Designing a minibinder against vacuolar protein-sorting-associated protein 25

The surface covered on vacuolar protein-sorting-associated protein 25 comprises a helix, an adjoining sheet and nearby loops. Against it lies a 67-residue binder with two helices and a short strand between them. All structures and changes in binding described here come from computation, not from experiment.

Target: MSTNLSRVHSSATPLSTVGKLSPETISVILDELRKTGNLEWIDKNKRRAWVLWKSVDEWAKVLYRWAVDNGMLSTVCTFYELIHGQDTTEEEFHGMDQDLLLKALRCLEHQKRAEIISMDGNMGVKFF

Starting binder: QEEEEDDLEALYILIAARARPSSSRGMLILDLDGDEPPPSVDPESLERLRRLFARALRRIQRREEQQ

Structure prediction before any mutation:
Amino acid sequence: MSTNLSRVHSSATPLSTVGKLSPETISVILDELRKTGNLEWIDKNKRRAWVLWKSVDEWAKVLYRWAVDNGMLSTVCTFYELIHGQDTTEEEFHGMDQDLLLKALRCLEHQKRAEIISMDGNMGVKFF
Amino acid sequence: QEEEEDDLEALYILIAARARPSSSRGMLILDLDGDEPPPSVDPESLERLRRLFARALRRIQRREEQQ
């Protein structure tokens, strides 16, 4: 059954045109986004999802390139410094979700390009 | 081609109605059961969402054309 939308502020587009986007078609599109790493389901019923601008792998590449370009290899960076630090205010990852950052850094750790360090609930990373 | 443009606009309207802001940079929440206009989602985030869905649709269409 097609998902019906309220017409509170919709354009002049007829309802029949919107109705051509069946729930089946919508599901195929969302699954494509999941396959490319740009969507992650929040609930088991697949009614709510995170839409991610970059996949975990793409974020890992951004973080590693930053570390190389800024001479941060073999040093320890805290998650706080990466997300909220004054030296990263211009970086794409500034302000990112901490769980997403962790997933991206674990990707680098599996590649042996980083080591995640935990002490008393504080998280850090050492890039190689 | 004209149908493709109408399909993209319909998709954008549907998704814009269901997008919800997130406190974290780098993501949005999509609530498929939402039926109210969303709180103001910043224009940059809506444009990123539009590009993601358009890219996904093109990938699906290319796959179907190559069968």
């Amino acid at each position: 059954m097609s998902t019906n939308l309220s017409r509170v502020h919709s354009s002049a587009t007829p309802l029949s045109t919107v109705g051509k986007l069946s729930p089946e078609t919508i599901s195929v599109i969302l699954d494509e986004l999941r396959k490319t790493g740009n969507l992650e389901w929040i609930d088991k019923n697949k009614r709510r999802a995170w839409v991610l601008w970059k996949s975990v792998d793409e974020w890992a590449k951004v973080l590693y390139r930053w570390a190389v370009d800024n001479g941060m290899l073999s040093t320890v960076c805290t998650f706080y410094e990466l997300i909220h630090g004054q030296d990263t205010t211009e970086e794409e990852f500034h302000g990112m979700d901490q769980d997403l950052l962790l997933k991206a850094l674990r990707c680098l750790e599996h590649q042996k390009r980083a080591e995640i360090i935990s002490m008393d609930g504080n998280m850090g990373v050492k890039f190689f | 081609q004209e149908e493709e443009e109408d399909d993209l606009e319909a998709l954008y309207i549907l998704i814009a109605a269901r997008a919800r802001p997130s406190s974290s940079r780098g993501m949005l929440i999509l609530d498929l059961d939402g039926d109210e206009p969303p709180p103001s989602v910043d224009p940059e985030s809506l444009e990123r969402l539009r590009r993601l869905f358009a890219r996904a649709l093109r990938r699906i269409q290319r796959r179907e054309e190559q069968q």

Each trial makes substitutions in the template, the best design so far, which changes only when a variant beats it.

Trial 1 combines M27T, A56L and I60H. The binder's strand residue Met27 touches target Trp50, Leu52 and Asp97, while its second-helix residues Ala56 and Ile60 cover target Val28, Ile29, Glu32 and Leu33. The variant comes out far behind in the prediction. The binder shifts, Thr27 keeps only target Leu52, and His60 finds no steady partner, so lost hydrophobic contact probably contributes.

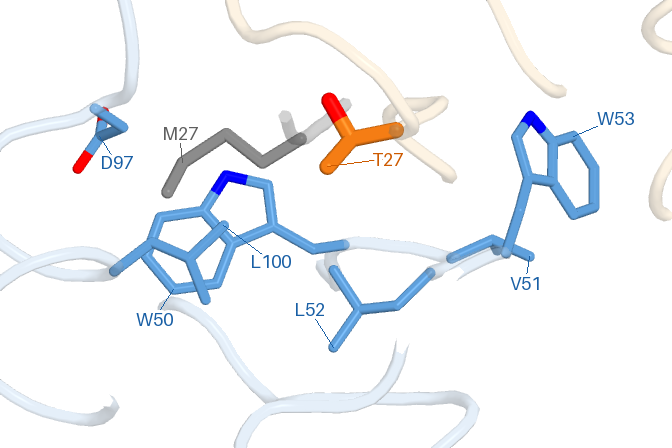
M27T near target Trp50, Leu52 and Asp97, with the old side chain gray, the new one orange and target residues blue. These views use one predicted model apiece and draw its polar contacts as dashes; some don't hold up in repeat predictions, and the text doesn't count them.

Trial 2 tests D31G alone, at a strand position that rests against target Arg48. The result is a poorer predicted binder. Glycine merely grazes target Arg47; removing a negative charge beside these arginines, or loosening the strand, could be responsible.

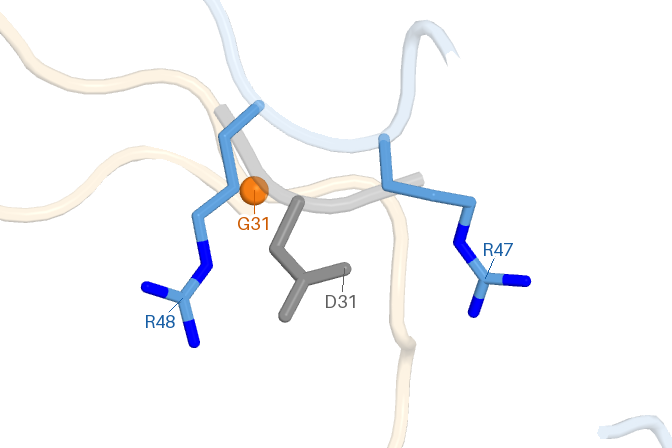
D31G beside target Arg47 and Arg48.

Trial 3 pairs R25H with L49W. The binder's loop residue Arg25 hydrogen-bonds to the backbone of target Glu91 and His94, and its second-helix Leu49 touches target Val51 and Trp53. This pair falls behind in the prediction. His25 bonds to target Glu92's backbone instead, and Trp49 adds target Leu52, but the binder moves and loses contacts elsewhere. Either substitution could be at fault.

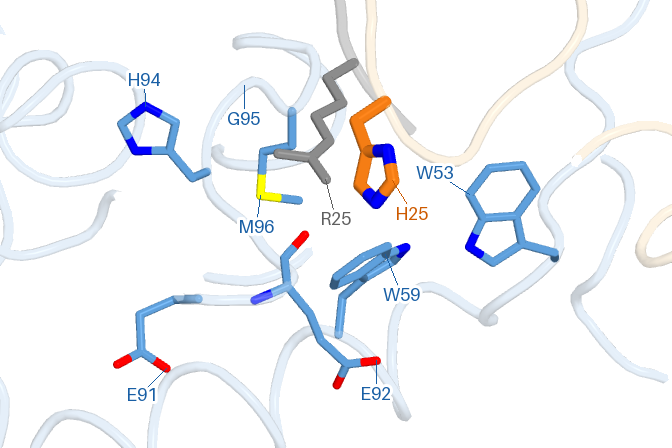
R25H with target Glu91, Glu92, His94 and Gly95.

Trial 4 brings L14I, F53Y and A56I. In the first helix, Leu14 meets target Ile26; in the second, Phe53 covers target Ile29, Leu30 and Leu33, and Ala56 meets Glu32 and Leu33. Predicted binding is poorer. Both isoleucines find contacts in a shifted pose, but Tyr53 only skims target Ile29, perhaps because its hydroxyl suits this nonpolar patch badly.

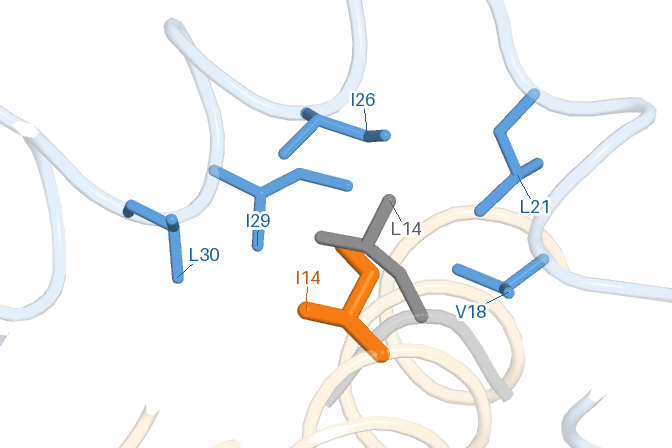
L14I near target Leu21, Ile26 and Ile29, with the old binder overlaid on the new pose.

In trial 5, P37E alters a loop residue with no steady contact, and R55L replaces a second-helix hydrogen-bond donor to target Asn38. The prediction is about level, so the template stays. Neither new residue holds the target, which suggests that bond is dispensable.

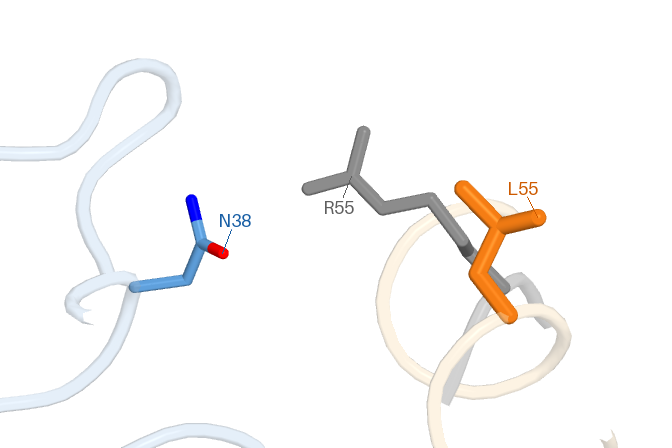
R55L beside target Asn38.

Trial 6 makes L32Y, P38A and L57I. The binder's loop residue Leu32 touches target Leu30, Trp41 and Arg47; Pro38 has no steady partner, and second-helix Leu57 brushes target Ile29. Predicted binding hardly changes. The binder repositions, with Tyr32 on target Ile26 and Ile57 on target Val8 and Ile29, so new contacts may offset those lost.

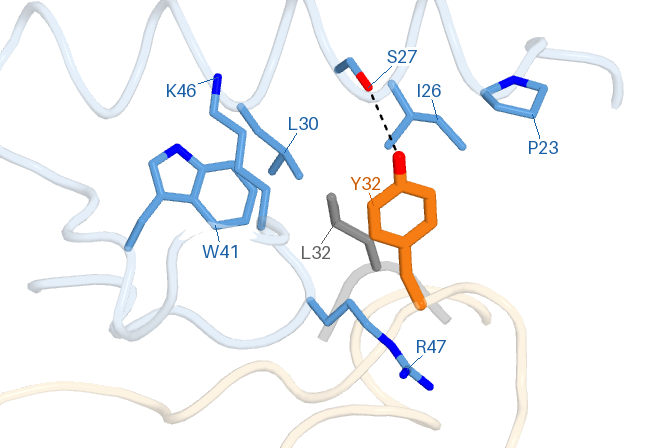
L32Y among target Ile26, Leu30, Trp41 and Arg47.

Trial 7 joins L28Y to P37N in the noncontacting loop position. Binder Leu28 pairs its backbone with target Val51 and leans on target Trp53. The variant comes out roughly even. Tyrosine preserves both interactions, as might be expected where strand pairing matters more than the side chain.

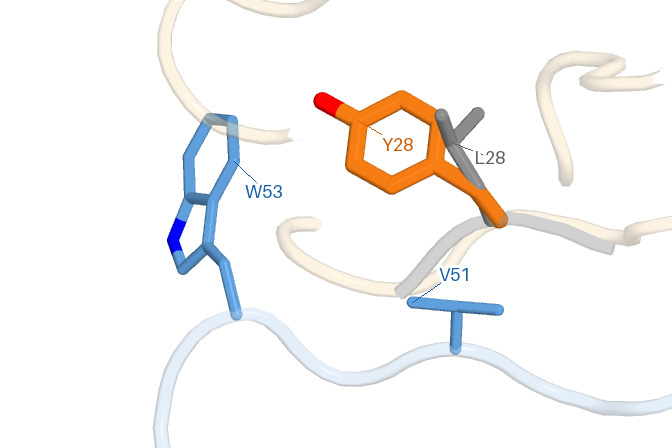
L28Y with target Val51 and Trp53.

Trial 8 introduces D35S, R48S and I60F. The binder's loop residue Asp35 has no steady contact, its second-helix Arg48 lies against target Trp53, and Ile60 covers target Val28, Ile29 and Glu32. This is a poorer predicted binder. Ser48 still reaches the tryptophan, while Phe60 trades target Ile29 and Glu32 for Thr25. The ring may fit less well, though its effect is not isolated.

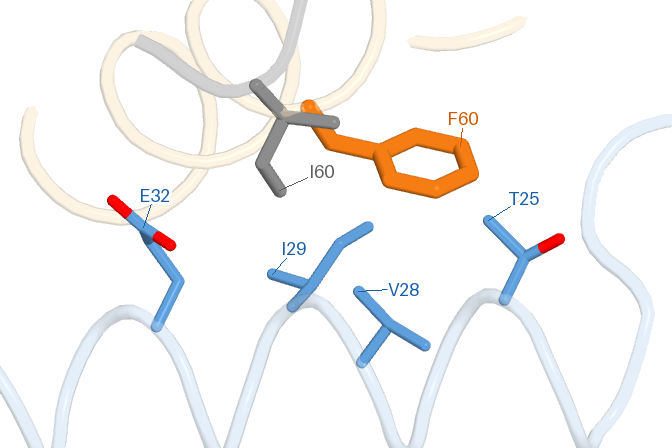
I60F against target Thr25, Val28, Ile29 and Glu32.

Trial 9 is I13L, at a first-helix position lacking steady target contact. The prediction stays about the same. Leucine reaches target Thr17, apparently too peripheral a contact to matter.

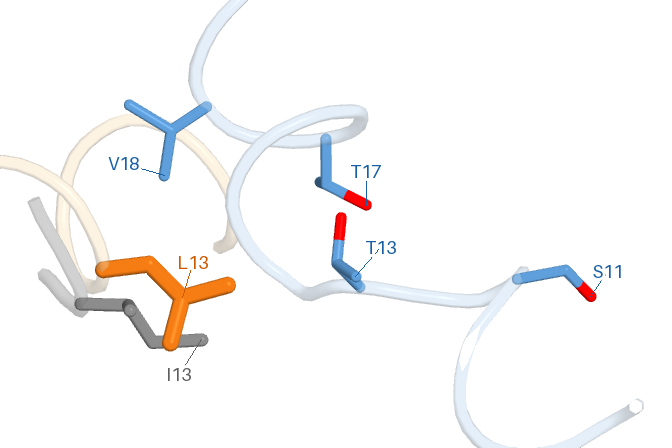
I13L near target Thr17 and Val18.

Trial 10 combines D7L, L11V and G26H. In the first helix, Asp7 grazes target Leu21 and Leu11 touches target Leu21 and Ile29; loop residue Gly26 bonds backbone to backbone with target Trp53. The variant comes out ahead in the prediction and becomes the template. In an adjusted pose, Leu7 meets target His9 and Val11 keeps its predecessor's partners. His26 retains the backbone bond, nestles against target Trp59, Gly95 and Met96, and hydrogen-bonds to Glu92's backbone. Filling the space beside glycine plausibly helps, but the credit belongs to the set.

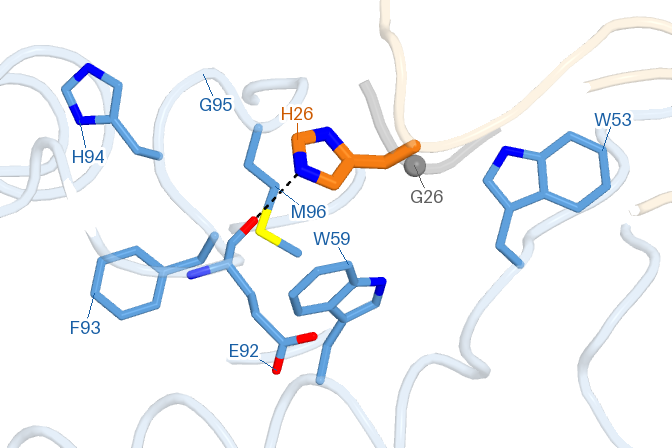
G26H among target Trp53, Trp59, Glu92, Gly95 and Met96.

Trial 11 pairs L14M with L52N. Binder Leu14 now touches target Leu21, and second-helix Leu52 lies between target Asn38 and Trp53. Predicted binding is much poorer. Met14 turns to target Ile26, Asn52 keeps only the tryptophan, and His26 loses its backbone bond to target Trp53. A polar residue at 52 may weaken the packing around that ring.

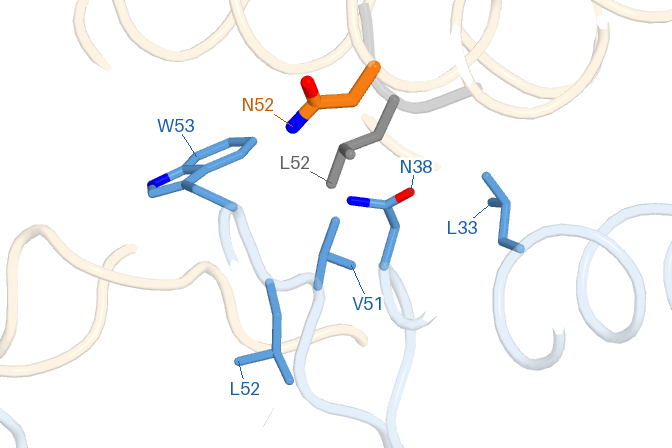
L52N near target Asn38 and Trp53.

Trial 12 tests L49F alone; in this template the leucine touches target Val51. The variant is a better predicted binder and is carried forward. Phenylalanine reaches both target Val51 and Trp53, probably covering more of the sheet's nonpolar face. Size alone may not suffice, since tryptophan here fell behind, albeit alongside R25H.

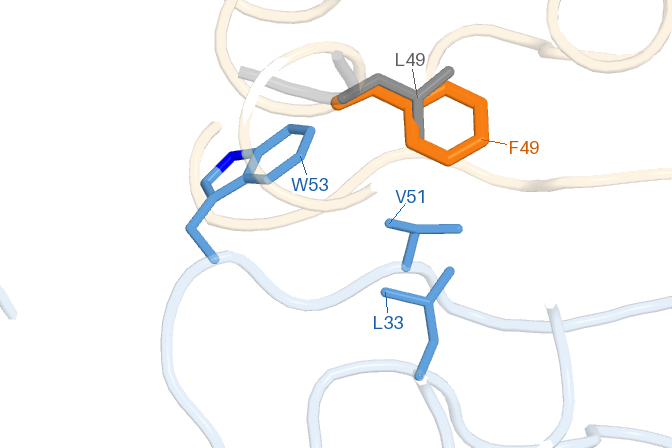
L49F with target Leu33, Val51 and Trp53.

Trial 13 makes R48I, L52Y and R55Q along the second helix, where the old residues contact target Trp53, Asn38 or both. It comes out far behind in the prediction. The pose changes, Ile48 scarcely reaches target Trp53, and Tyr52 and Gln55 lose target Asn38. Since losing Arg55 was tolerated earlier, positions 48 and 52 are the likelier causes.

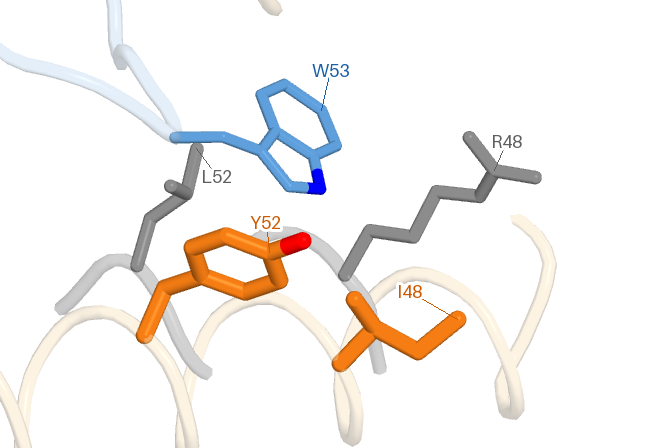
L52Y and R48I beside target Trp53, with the old binder overlaid on the new pose.

Trial 14 couples R48F and L57I, replacing the arginine on target Trp53 and the leucine brushing target Ile29. The outcome is a much poorer predicted binder. Both new residues touch those same partners, so local contacts explain little, although binder Arg25 loses hydrogen bonds. L57I appeared in a level variant before, which casts suspicion on R48F.

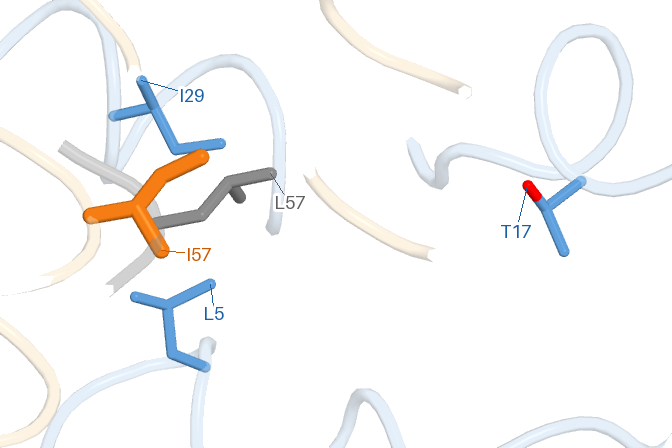
L57I near target Thr17 and Ile29.

Trial 15 brings D31W, R48Y and I60N. Binder Asp31 touches target Arg48, binder Arg48 touches target Trp53, and Ile60 sits on the target helix. The variant is behind in the prediction. Trp31 keeps its partner, but in the shifted complex Tyr48 has no steady contact and Asn60 just grazes target Lys35. Both second-helix losses could contribute.

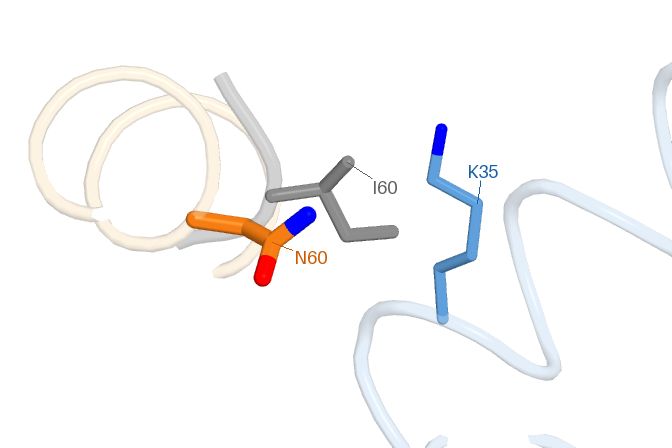
I60N near target Lys35, with the old binder overlaid on the new pose.

Trial 16 makes I15L and S45D. First-helix Ile15 touches target Ile26, and second-helix Ser45 touches target Trp53. This pair comes out ahead in the prediction and enters the template. Leu15 only brushes target Ile26 and Leu30, Asp45 stays on the tryptophan, and binder Leu7 gains target Leu21 as Leu14 loses it. These contacts do not clearly explain the gain.

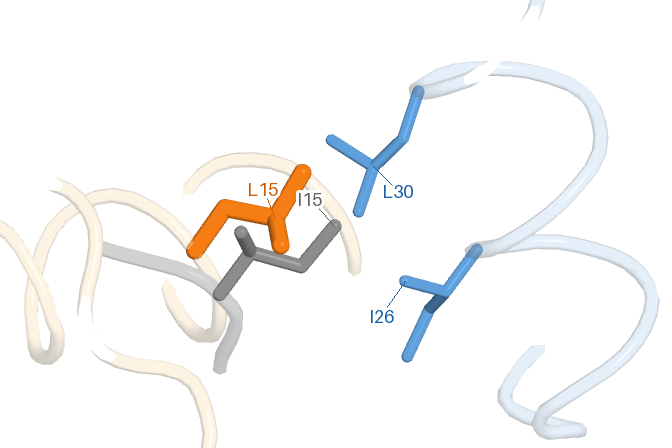
I15L beside target Ile26 and Leu30.

Trial 17 combines L14A, R25P and I29V. Binder Leu14 meets target Ile26, Arg25 hydrogen-bonds to target Trp53 and the backbones of Glu91, Glu92 and His94, and strand residue Ile29 skims the target sheet. Predicted binding is poorer. Ala14 moves to target Leu21, Val29 remains marginal, and Pro25 keeps only the Trp53 bond. Proline lacks hydrogen-bond donors, which probably costs it the target loop.

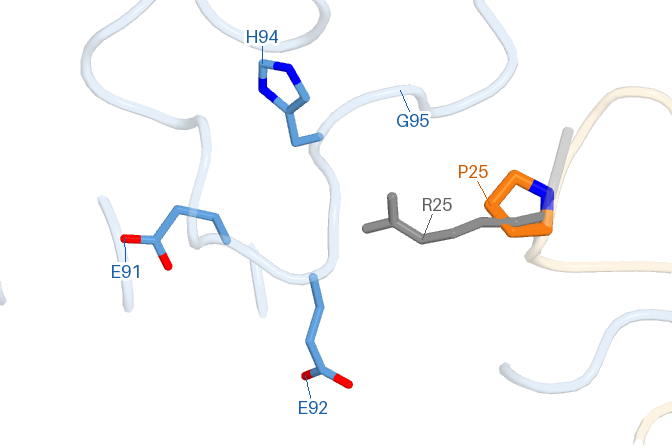
R25P with target Glu91, Glu92, His94 and Gly95.

Trial 18 makes L8V, R25P and H26Y. First-helix Leu8 has no steady contact, while Arg25 and His26 hold the target loop from Glu91 to Met96. The variant comes out far behind in the prediction. Val8 remains unengaged, and Tyr26 keeps histidine's contacts and adds a bond to target His94's backbone. Pro25 again loses its loop bonds, a likely cost, though tyrosine may contribute too.

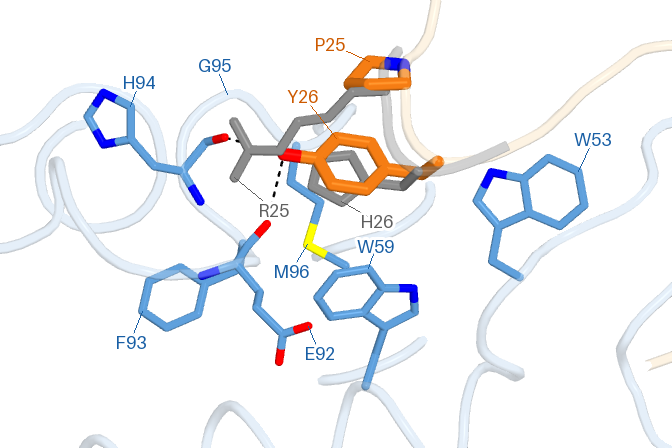
H26Y and R25P near target Trp59, Glu92, His94 and Met96.

The best design is therefore that of trial 16, carrying D7L, L11V, I15L, G26H, S45D and L49F. It is a far better predicted binder than the start, with a confidently modelled interface.

Final binder: QEEEEDLLEAVYILLAARARPSSSRHMLILDLDGDEPPPSVDPEDLERFRRLFARALRRIQRREEQQ

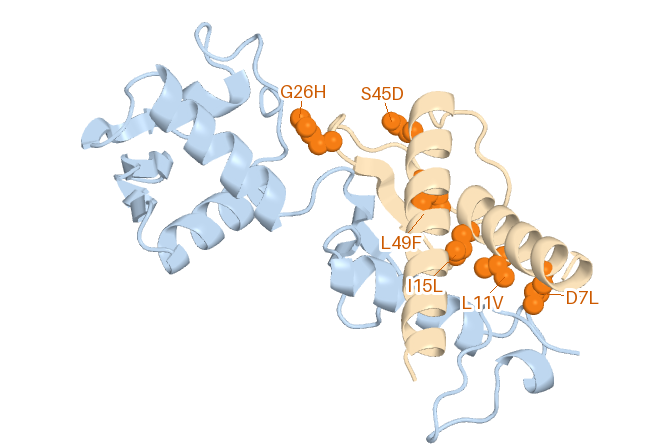
The final complex, with the target pale blue, the binder pale orange and side chains differing from the start as orange spheres.

The predictions favor a binder whose strand pairs with target Ala49 and Val51 and whose second helix covers target Val51 and Trp53. There, phenylalanine at binder position 49 is the one individually demonstrated gain, alongside retained Arg48 and Leu52. On the target helix, they favor nonpolar side chains such as binder Leu14, Phe53 and Ile60, with a small Ala56 and with Arg59 and Arg63 forming salt bridges to target Glu32. Polar or charged groups suit the edges: binder Arg25 and His26 at the loop from target Glu91 to Met96, and binder Asp31 and Asp33 by target Arg48 and Arg47.

Binder positions 13, 28, 37 and 55 appear tolerant. The predictions discourage glycine at 31, proline at 25, and the replacements tried at 14, 48, 52 and 60, although only the glycine was tested alone.